Antibody Fv designs against a bacterial DksA/TraR C4-type zinc finger domain-containing protein

The target was a bacterial zinc finger DksA/TraR C4-type domain-containing protein, with the sequence: MKSINKKRERLAQECRDRLLALKSELINRVREQKKAFSTRPQLTGDEADQTFSIIEEQNLLISQERTQKLLLEIDGALERIVRGTFGICEETEEFIEADRLRLIPWTRLSIEGAEIRDARKKFYAK

The starting Fv, numbered sequentially along each chain (HC and LC mark its heavy- and light-chain residues, and other residues are the target's), was: VH: QVQLVQSGAEVKKPGASVKLSCKASGFTDTISFISWVRQAPGQGLEWMGEIDDLYVTPNYAQKFQGRVTITADTSTSTAYMELSSLRSEDTAVYYCAREPLIIPTSSSSFLFWIFDSWGQGTLVTVSS VL: DIQMTQSPSSLSASVGDKVTITCHASQGIGNDLAWYQQKPGKAPKPLIYAADKLESGVPSRFSGGGSGADYTLTISSLQPEDFATYYCQQAFILPFTFGQGTKVEIK

Predicted complex (target, then binder):
Amino acid sequence: MKSINKKRERLAQECRDRLLALKSELINRVREQKKAFSTRPQLTGDEADQTFSIIEEQNLLISQERTQKLLLEIDGALERIVRGTFGICEETEEFIEADRLRLIPWTRLSIEGAEIRDARKKFYAK
Amino acid sequence: QVQLVQSGAEVKKPGASVKLSCKASGFTDTISFISWVRQAPGQGLEWMGEIDDLYVTPNYAQKFQGRVTITADTSTSTAYMELSSLRSEDTAVYYCAREPLIIPTSSSSFLFWIFDSWGQGTLVTVSS
Amino acid sequence: DIQMTQSPSSLSASVGDKVTITCHASQGIGNDLAWYQQKPGKAPKPLIYAADKLESGVPSRFSGGGSGADYTLTISSLQPEDFATYYCQQAFILPFTFGQGTKVEIK
């Protein structure tokens, strides 16, 4: 009997919808950052204005790099849903808690798995 | 629940370098950022840069570009910040702070919140 | 860099007063705004994220508001333990920047 599989498929679909919503919000954030940059007041095109503009463009780029890291996490989770490996803890190979997946849909670890990994770091840390 | 423990106070001469450490305990399995934020005596807070715990790539405030190096050792959950060519105005308390990415079920609008955990601070004094 | 300007720089108020601190960003920041409380010799403590959402364990007398470039922190009934300096911080674009702080003193 595989009623658990039906529950896990429903949870994966719920998490997929949340992941897509989060991806949309990140894309909108990039749009808002670009909009704020392009609508800011401009001074004349002297050397000071050009230096300021270069710095502000660099700020936008590192902010977008930060956003790309988050998008990679989201896309990784969406890929796991497509593959059918979503919700399996990478440390314990057991199912991740449903409530944890609802909070952190890109998590790769159950609570137990996270505790094991954290304990391993403390043991080998100096 | 994350705890951040920083290395001890430093006294340096102008022109020297300092390297501070920040050891995280209490694990999170989501991408998070460790930032370095400093506070000169009687002054406000100034963000210096960050590093993530997954891709281990730093971002720096332009003011510190070329003087600051932020690194991390993920096997020991320790972040480092090195500031070179120290000047007297670099005298400050240096904090590490964590920005986790956890989405409450009642809110889906933001992927990060706030520096939710701060180290105890490390005083760096630069004097001749 | 996004400049964050707080008002007032300092204030004195009595226990029970309503206190409002404002924070102005030099551009819109999409509600990516946090508030911190800092007491002397201590690290900052998070209060508010996303402009209006309370951190866990923060008393309900604290509230945040605003949008676009203009934000507020309100303490509905000031308590003696609320003596501190308060900072706003934008989290919209790097580098993250903080307001200059507002020192709240109890009369």

The structures and binding effects described here, however plausible, were computed rather than measured.

The first design, HC I103K in CDR-H3, was predicted to be neutral. The isoleucine had packed against target L22 and W106, whereas the lysine found no stable partner. Nearby, HC F110 reached L22, HC I102 reached L70 and HC P104 reached I104, so the loop may have compensated for the lost hydrophobic contact. The starting Fv remained the best design so far.

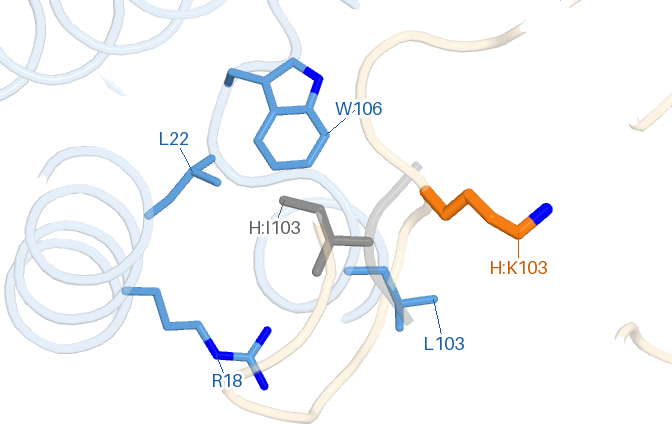
HC I103K near target R18, L22, L103 and W106, with the old side chain in gray, the new one in orange and target residues in blue. Only one of the repeated predictions is pictured each time, with dashes for its possible hydrogen bonds; the discussion ignores those that don't recur across predictions.

LC D32S, in CDR-L1, was also predicted to be neutral and was not kept. The aspartate's salt bridge with target R29 became a hydrogen bond from the serine. A polar partner seemed sufficient for this arginine, even without a negative charge.

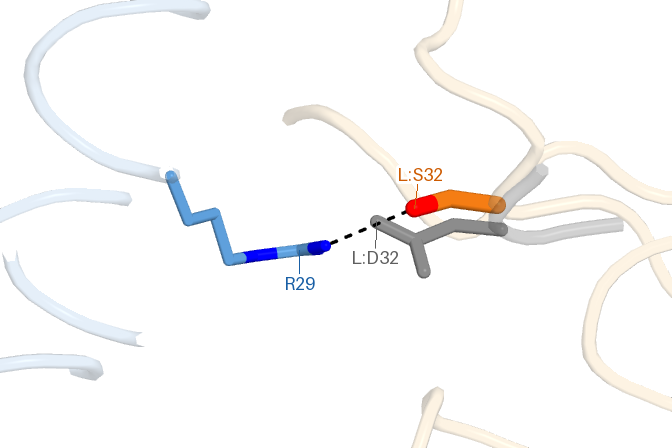
LC D32S with target R29.

Combining HC F33S and HC F110L with LC F92G and LC F96Y was predicted to be strongly deleterious. No reliable binding arrangement emerged, so the new contacts were unknown. Previously, HC F33 had lain against target R66 and K69, LC F96 against R66, and LC F92 against E32 and Q33, while HC F110 only grazed E25. Removing the rings at HC 33 and LC 92 plausibly cost much of that packing, but no single change could be blamed.

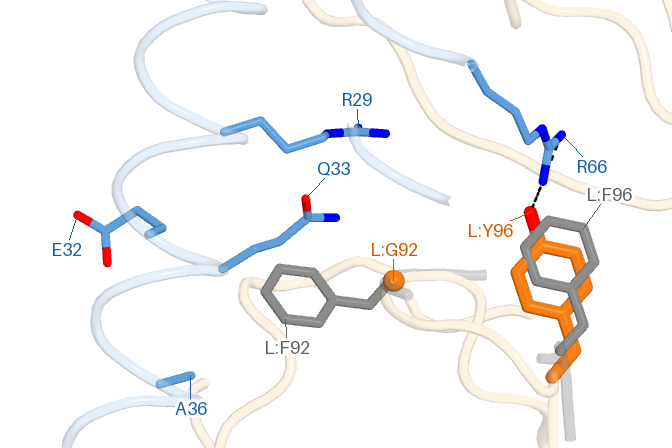
LC F92G and LC F96Y with target R29, E32, Q33, A36 and R66.

For HC Y55I in CDR-H2, the predicted effect was strongly deleterious. The tyrosine had packed against target K69 and L72 and hydrogen bonded to E73. Isoleucine retained only the K69 contact, and the backbone hydrogen bond from HC T57 to K69 also disappeared. This site appeared to need the reach and polar tip of tyrosine, which a shorter aliphatic side chain cannot supply.

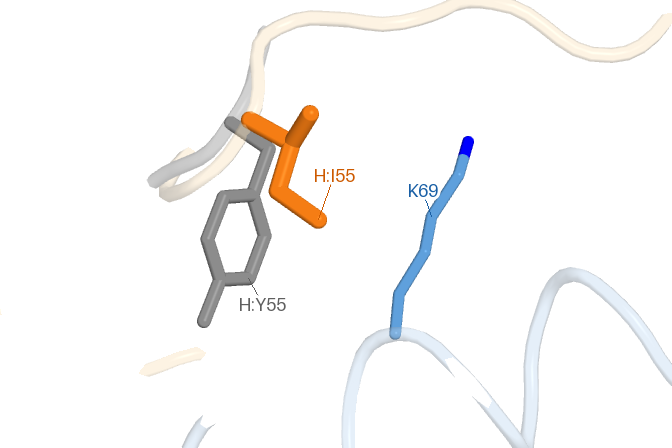
HC Y55I with target K69, the old binder superimposed on the new pose.

The next design joined HC T30I, HC F33P, LC L94Q and LC P95S, and was predicted to be strongly deleterious. The complex could not be modelled with confidence. The original residues had covered several patches: HC T30 met target I104 and W106, HC F33 met R66 and K69, LC L94 met I62, S63 and R66, and LC P95 met N59. Adding a proline to one loop and removing one from another may have reshaped both, although the individual effects were not separable.

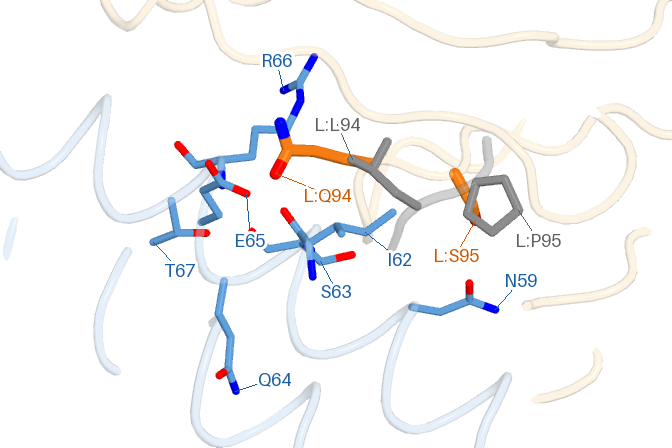
LC L94Q and LC P95S, superimposed on the earlier design's pose, with target N59, I62, S63, R66 and their neighbors.

On its own, HC F33L in CDR-H1 was predicted to be strongly deleterious. Where phenylalanine had packed against target R66 and K69, leucine merely brushed R66. HC D52 also lost its packing against K69, and HC T57 its hydrogen bond. A flat ring probably suits the long side chains of arginine and lysine here, and its loss may have contributed to the results with serine and proline.

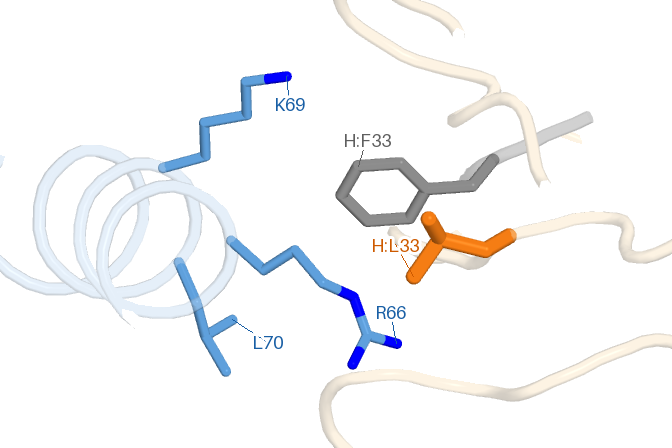
HC F33L with target R66, K69 and L70.

HC S108R, in CDR-H3, came out neutral in the predictions. The serine had no persistent contact, and the arginine only skimmed target R18. The position seemed too peripheral for the added charge to matter, and the starting Fv still stood.

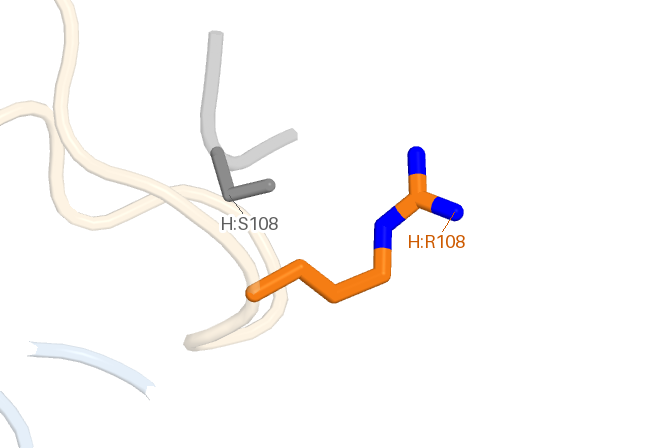
HC S108R, with the old binder superimposed on the new pose and no target residue close enough to be drawn.

HC L101P, in the same loop, was predicted to be beneficial. Leucine had contacted target L70 and W106, while proline kept only W106, and HC F110 settled against E25. These contacts did not readily explain the gain. Proline restricts the backbone and may have steadied the long loop in a useful shape. This became the best design so far.

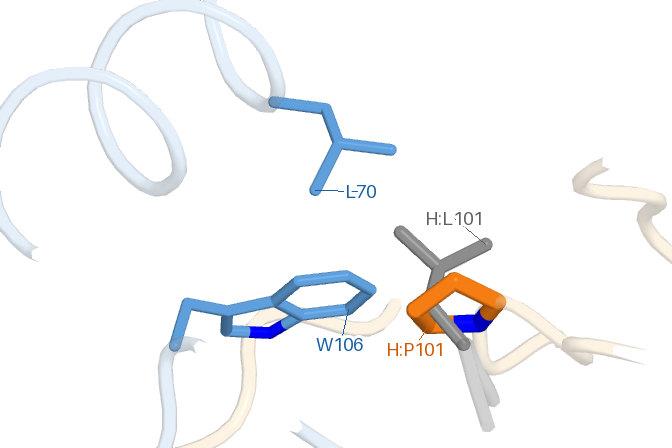
HC L101P with target L70 and W106.

Adding HC I31L and HC L54I to it was predicted to be beneficial. At HC 31, packing moved from target K69 and E73 to K69 and L70, giving the side chain a hydrophobic partner. At HC 54, firm contact with E73 gave way to glancing contacts with E73 and R108. HC T30 gained a backbone hydrogen bond to W106, although HC W113 left L70. A better seating of CDR-H1 was one possible explanation, but neither change was tested alone. Both were carried forward.

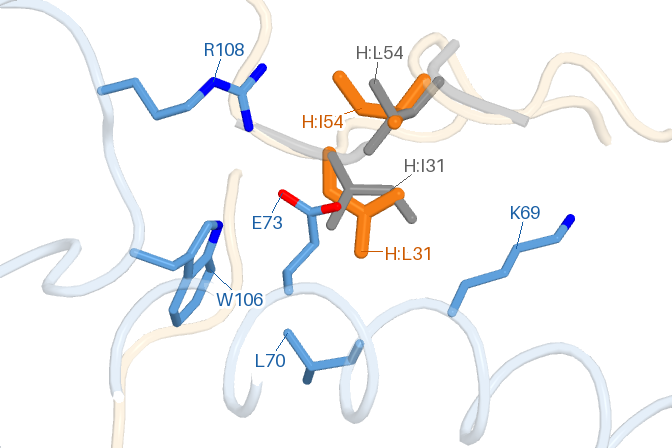
HC I31L and HC L54I with target K69, L70, E73, W106 and R108.

A deleterious effect was predicted for LC L94F in CDR-L3, and leucine was retained. Phenylalanine preserved the packing against target I62 and S63 and the backbone hydrogen bond to S63, but touched N59 in place of R66. Across the interface, HC E50 stopped packing against R66, and HC F33 and HC T57 lost contact with K69. The larger ring may have disturbed the fit along this helix, outweighing new contacts at the edges.

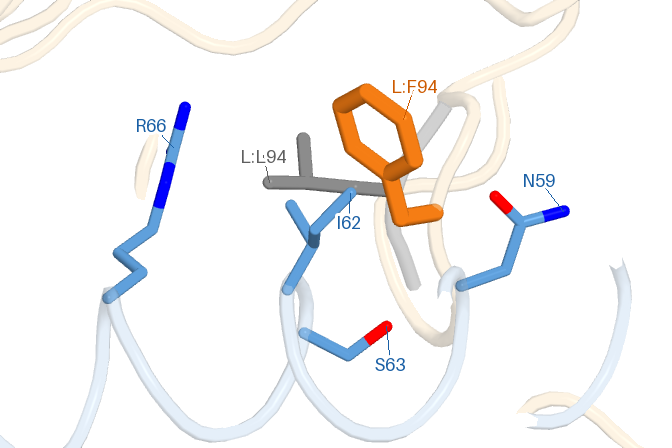
LC L94F with target N59, I62, S63 and R66.

Together, HC L31Y, HC N59L, HC I103V and HC F110Y were predicted to be beneficial. HC Y31 kept the leucine's packing against target K69 and L70 and added a hydrogen bond to the backbone of R66. HC L59 packed against I62 and R66, which the asparagine had only grazed. Neither HC V103 nor HC Y110 held a stable contact, and their predecessors had made little or none. The pose shifted, with HC T28 and HC D29 gaining hydrogen bonds to R100 and T107, while HC F33 and HC D52 stopped packing against K69. The contacts pointed toward HC 31 and HC 59, without isolating either. All four changes entered the best design so far.

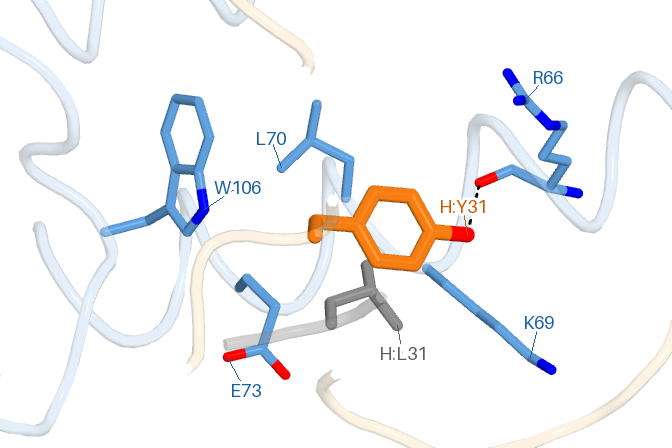
HC L31Y with target R66, K69, L70, E73 and W106.

HC I54T was predicted to be deleterious and was dropped. Isoleucine had packed against target E73 in the shifted pose, but threonine hardly reached it, and HC I102 lost contact with I104 and W106. Since leucine had also packed against E73, the site seemed to prefer nonpolar bulk along the glutamate side chain to a small polar group.

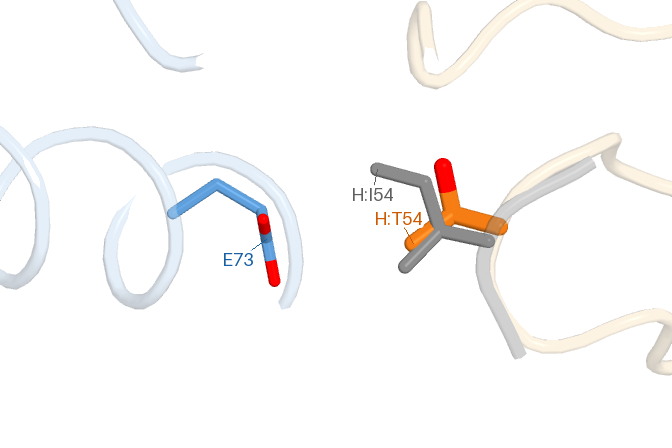
HC I54T with target E73.

With HC I51L in CDR-H2, the prediction was neutral. Neither side chain made a lasting target contact. HC I102 left target L103, I104 and W106, while HC Y31 reached W106 and HC V103 reached L22. These indirect shifts apparently balanced out, and isoleucine stayed.

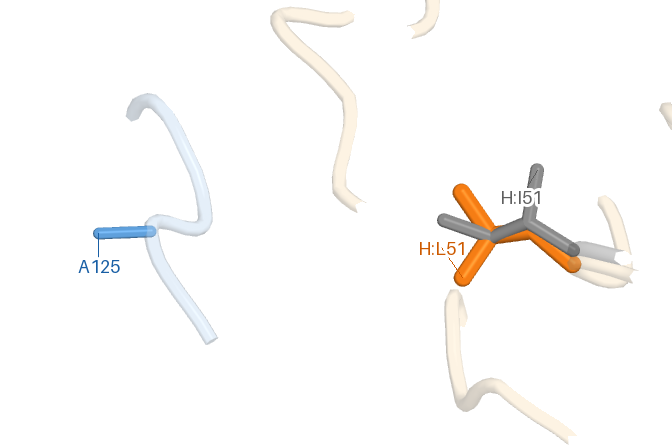
HC I51L with target A125.

Pairing HC Y31F with HC F33Y was predicted to be deleterious. HC F31 still packed against target K69 and L70 and added E73, but lost the hydrogen bond to the R66 backbone, which HC Y33 made instead. The pose shifted again, and HC D29 and HC T30 lost backbone-mediated hydrogen bonds to the loop spanning W106 to R108. Moving the hydroxyl may have pulled CDR-H1 off that loop, though the two changes could not be judged separately. Neither was kept.

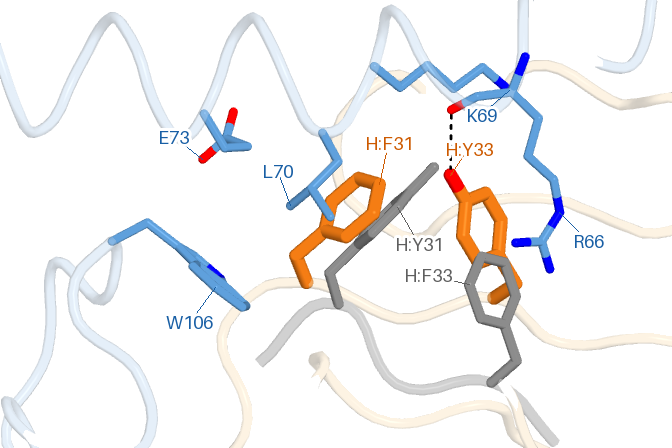
HC Y31F and HC F33Y with target R66, K69, L70, E73 and W106.

LC I93L with LC L94N was predicted to be strongly deleterious. At LC 93, packing switched from target N59 to Q33 and L60. LC N94 kept the backbone hydrogen bond to S63 and added another hydrogen bond to it, but gave up the leucine's contact with I62. HC L59 also came away from R66. Polar bonding seemed a poor substitute for leucine's packing, although the change at LC 93 may have shared responsibility.

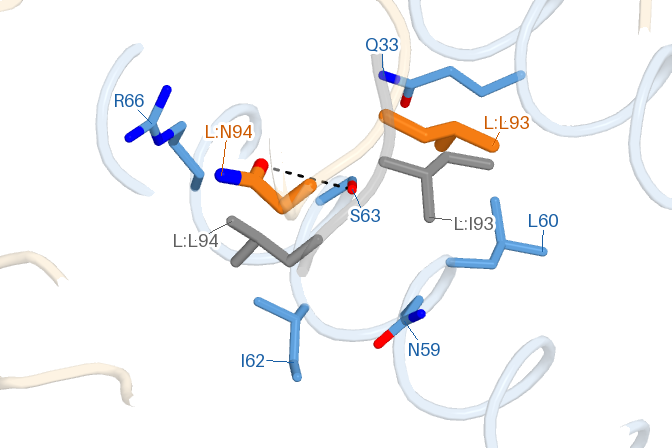
LC I93L and LC L94N with target Q33, N59, L60, I62, S63 and R66.

The best design overall carried HC I31Y, HC L54I, HC N59L, HC L101P, HC I103V and HC F110Y, with an unchanged light chain. It was predicted to be a large improvement on the start, and its interface was modelled with confidence.

Its sequence was: VH: QVQLVQSGAEVKKPGASVKLSCKASGFTDTYSFISWVRQAPGQGLEWMGEIDDIYVTPLYAQKFQGRVTITADTSTSTAYMELSSLRSEDTAVYYCAREPPIVPTSSSSYLFWIFDSWGQGTLVTVSS VL: DIQMTQSPSSLSASVGDKVTITCHASQGIGNDLAWYQQKPGKAPKPLIYAADKLESGVPSRFSGGGSGADYTLTISSLQPEDFATYYCQQAFILPFTFGQGTKVEIK

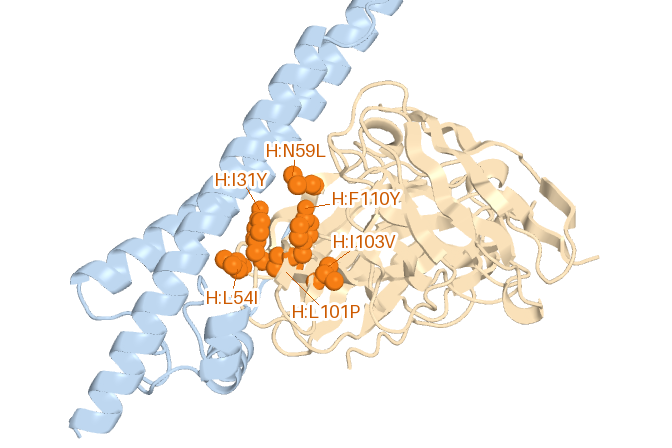
The whole final complex, with the target in pale blue, the binder in pale orange and side chains that differ from the start as orange spheres.

Overall, the predictions favored close packing along the target helix from I62 to E73. R66 was central, taking salt bridges from HC E50 and HC E99 and aromatic contacts from HC F33, HC W113 and LC F96. Tyrosines at HC 31 and HC 55 flanked K69 and hydrogen bonded to the R66 backbone and E73, respectively. Medium-sized aliphatic residues suited HC 54 against E73, and HC 59 and LC 94 against I62. The target loop from I104 to L109 favored hydrogen bonds from HC D29 and HC T30, with HC P101 and HC I102 packed against W106. At the margins, HC L111 covered L22 and L26, and LC F92 covered E32 to A36.

The predictions argued against giving up the rings at HC 33 or HC 55, moving the hydroxyl from HC 31 to HC 33, or placing a small polar residue at HC 54. They also disfavored a bulky ring at LC 94 and, less certainly, a polar side chain there. HC 51, HC 103, HC 108 and LC 32 tolerated the single changes tried, with no predicted gain in binding.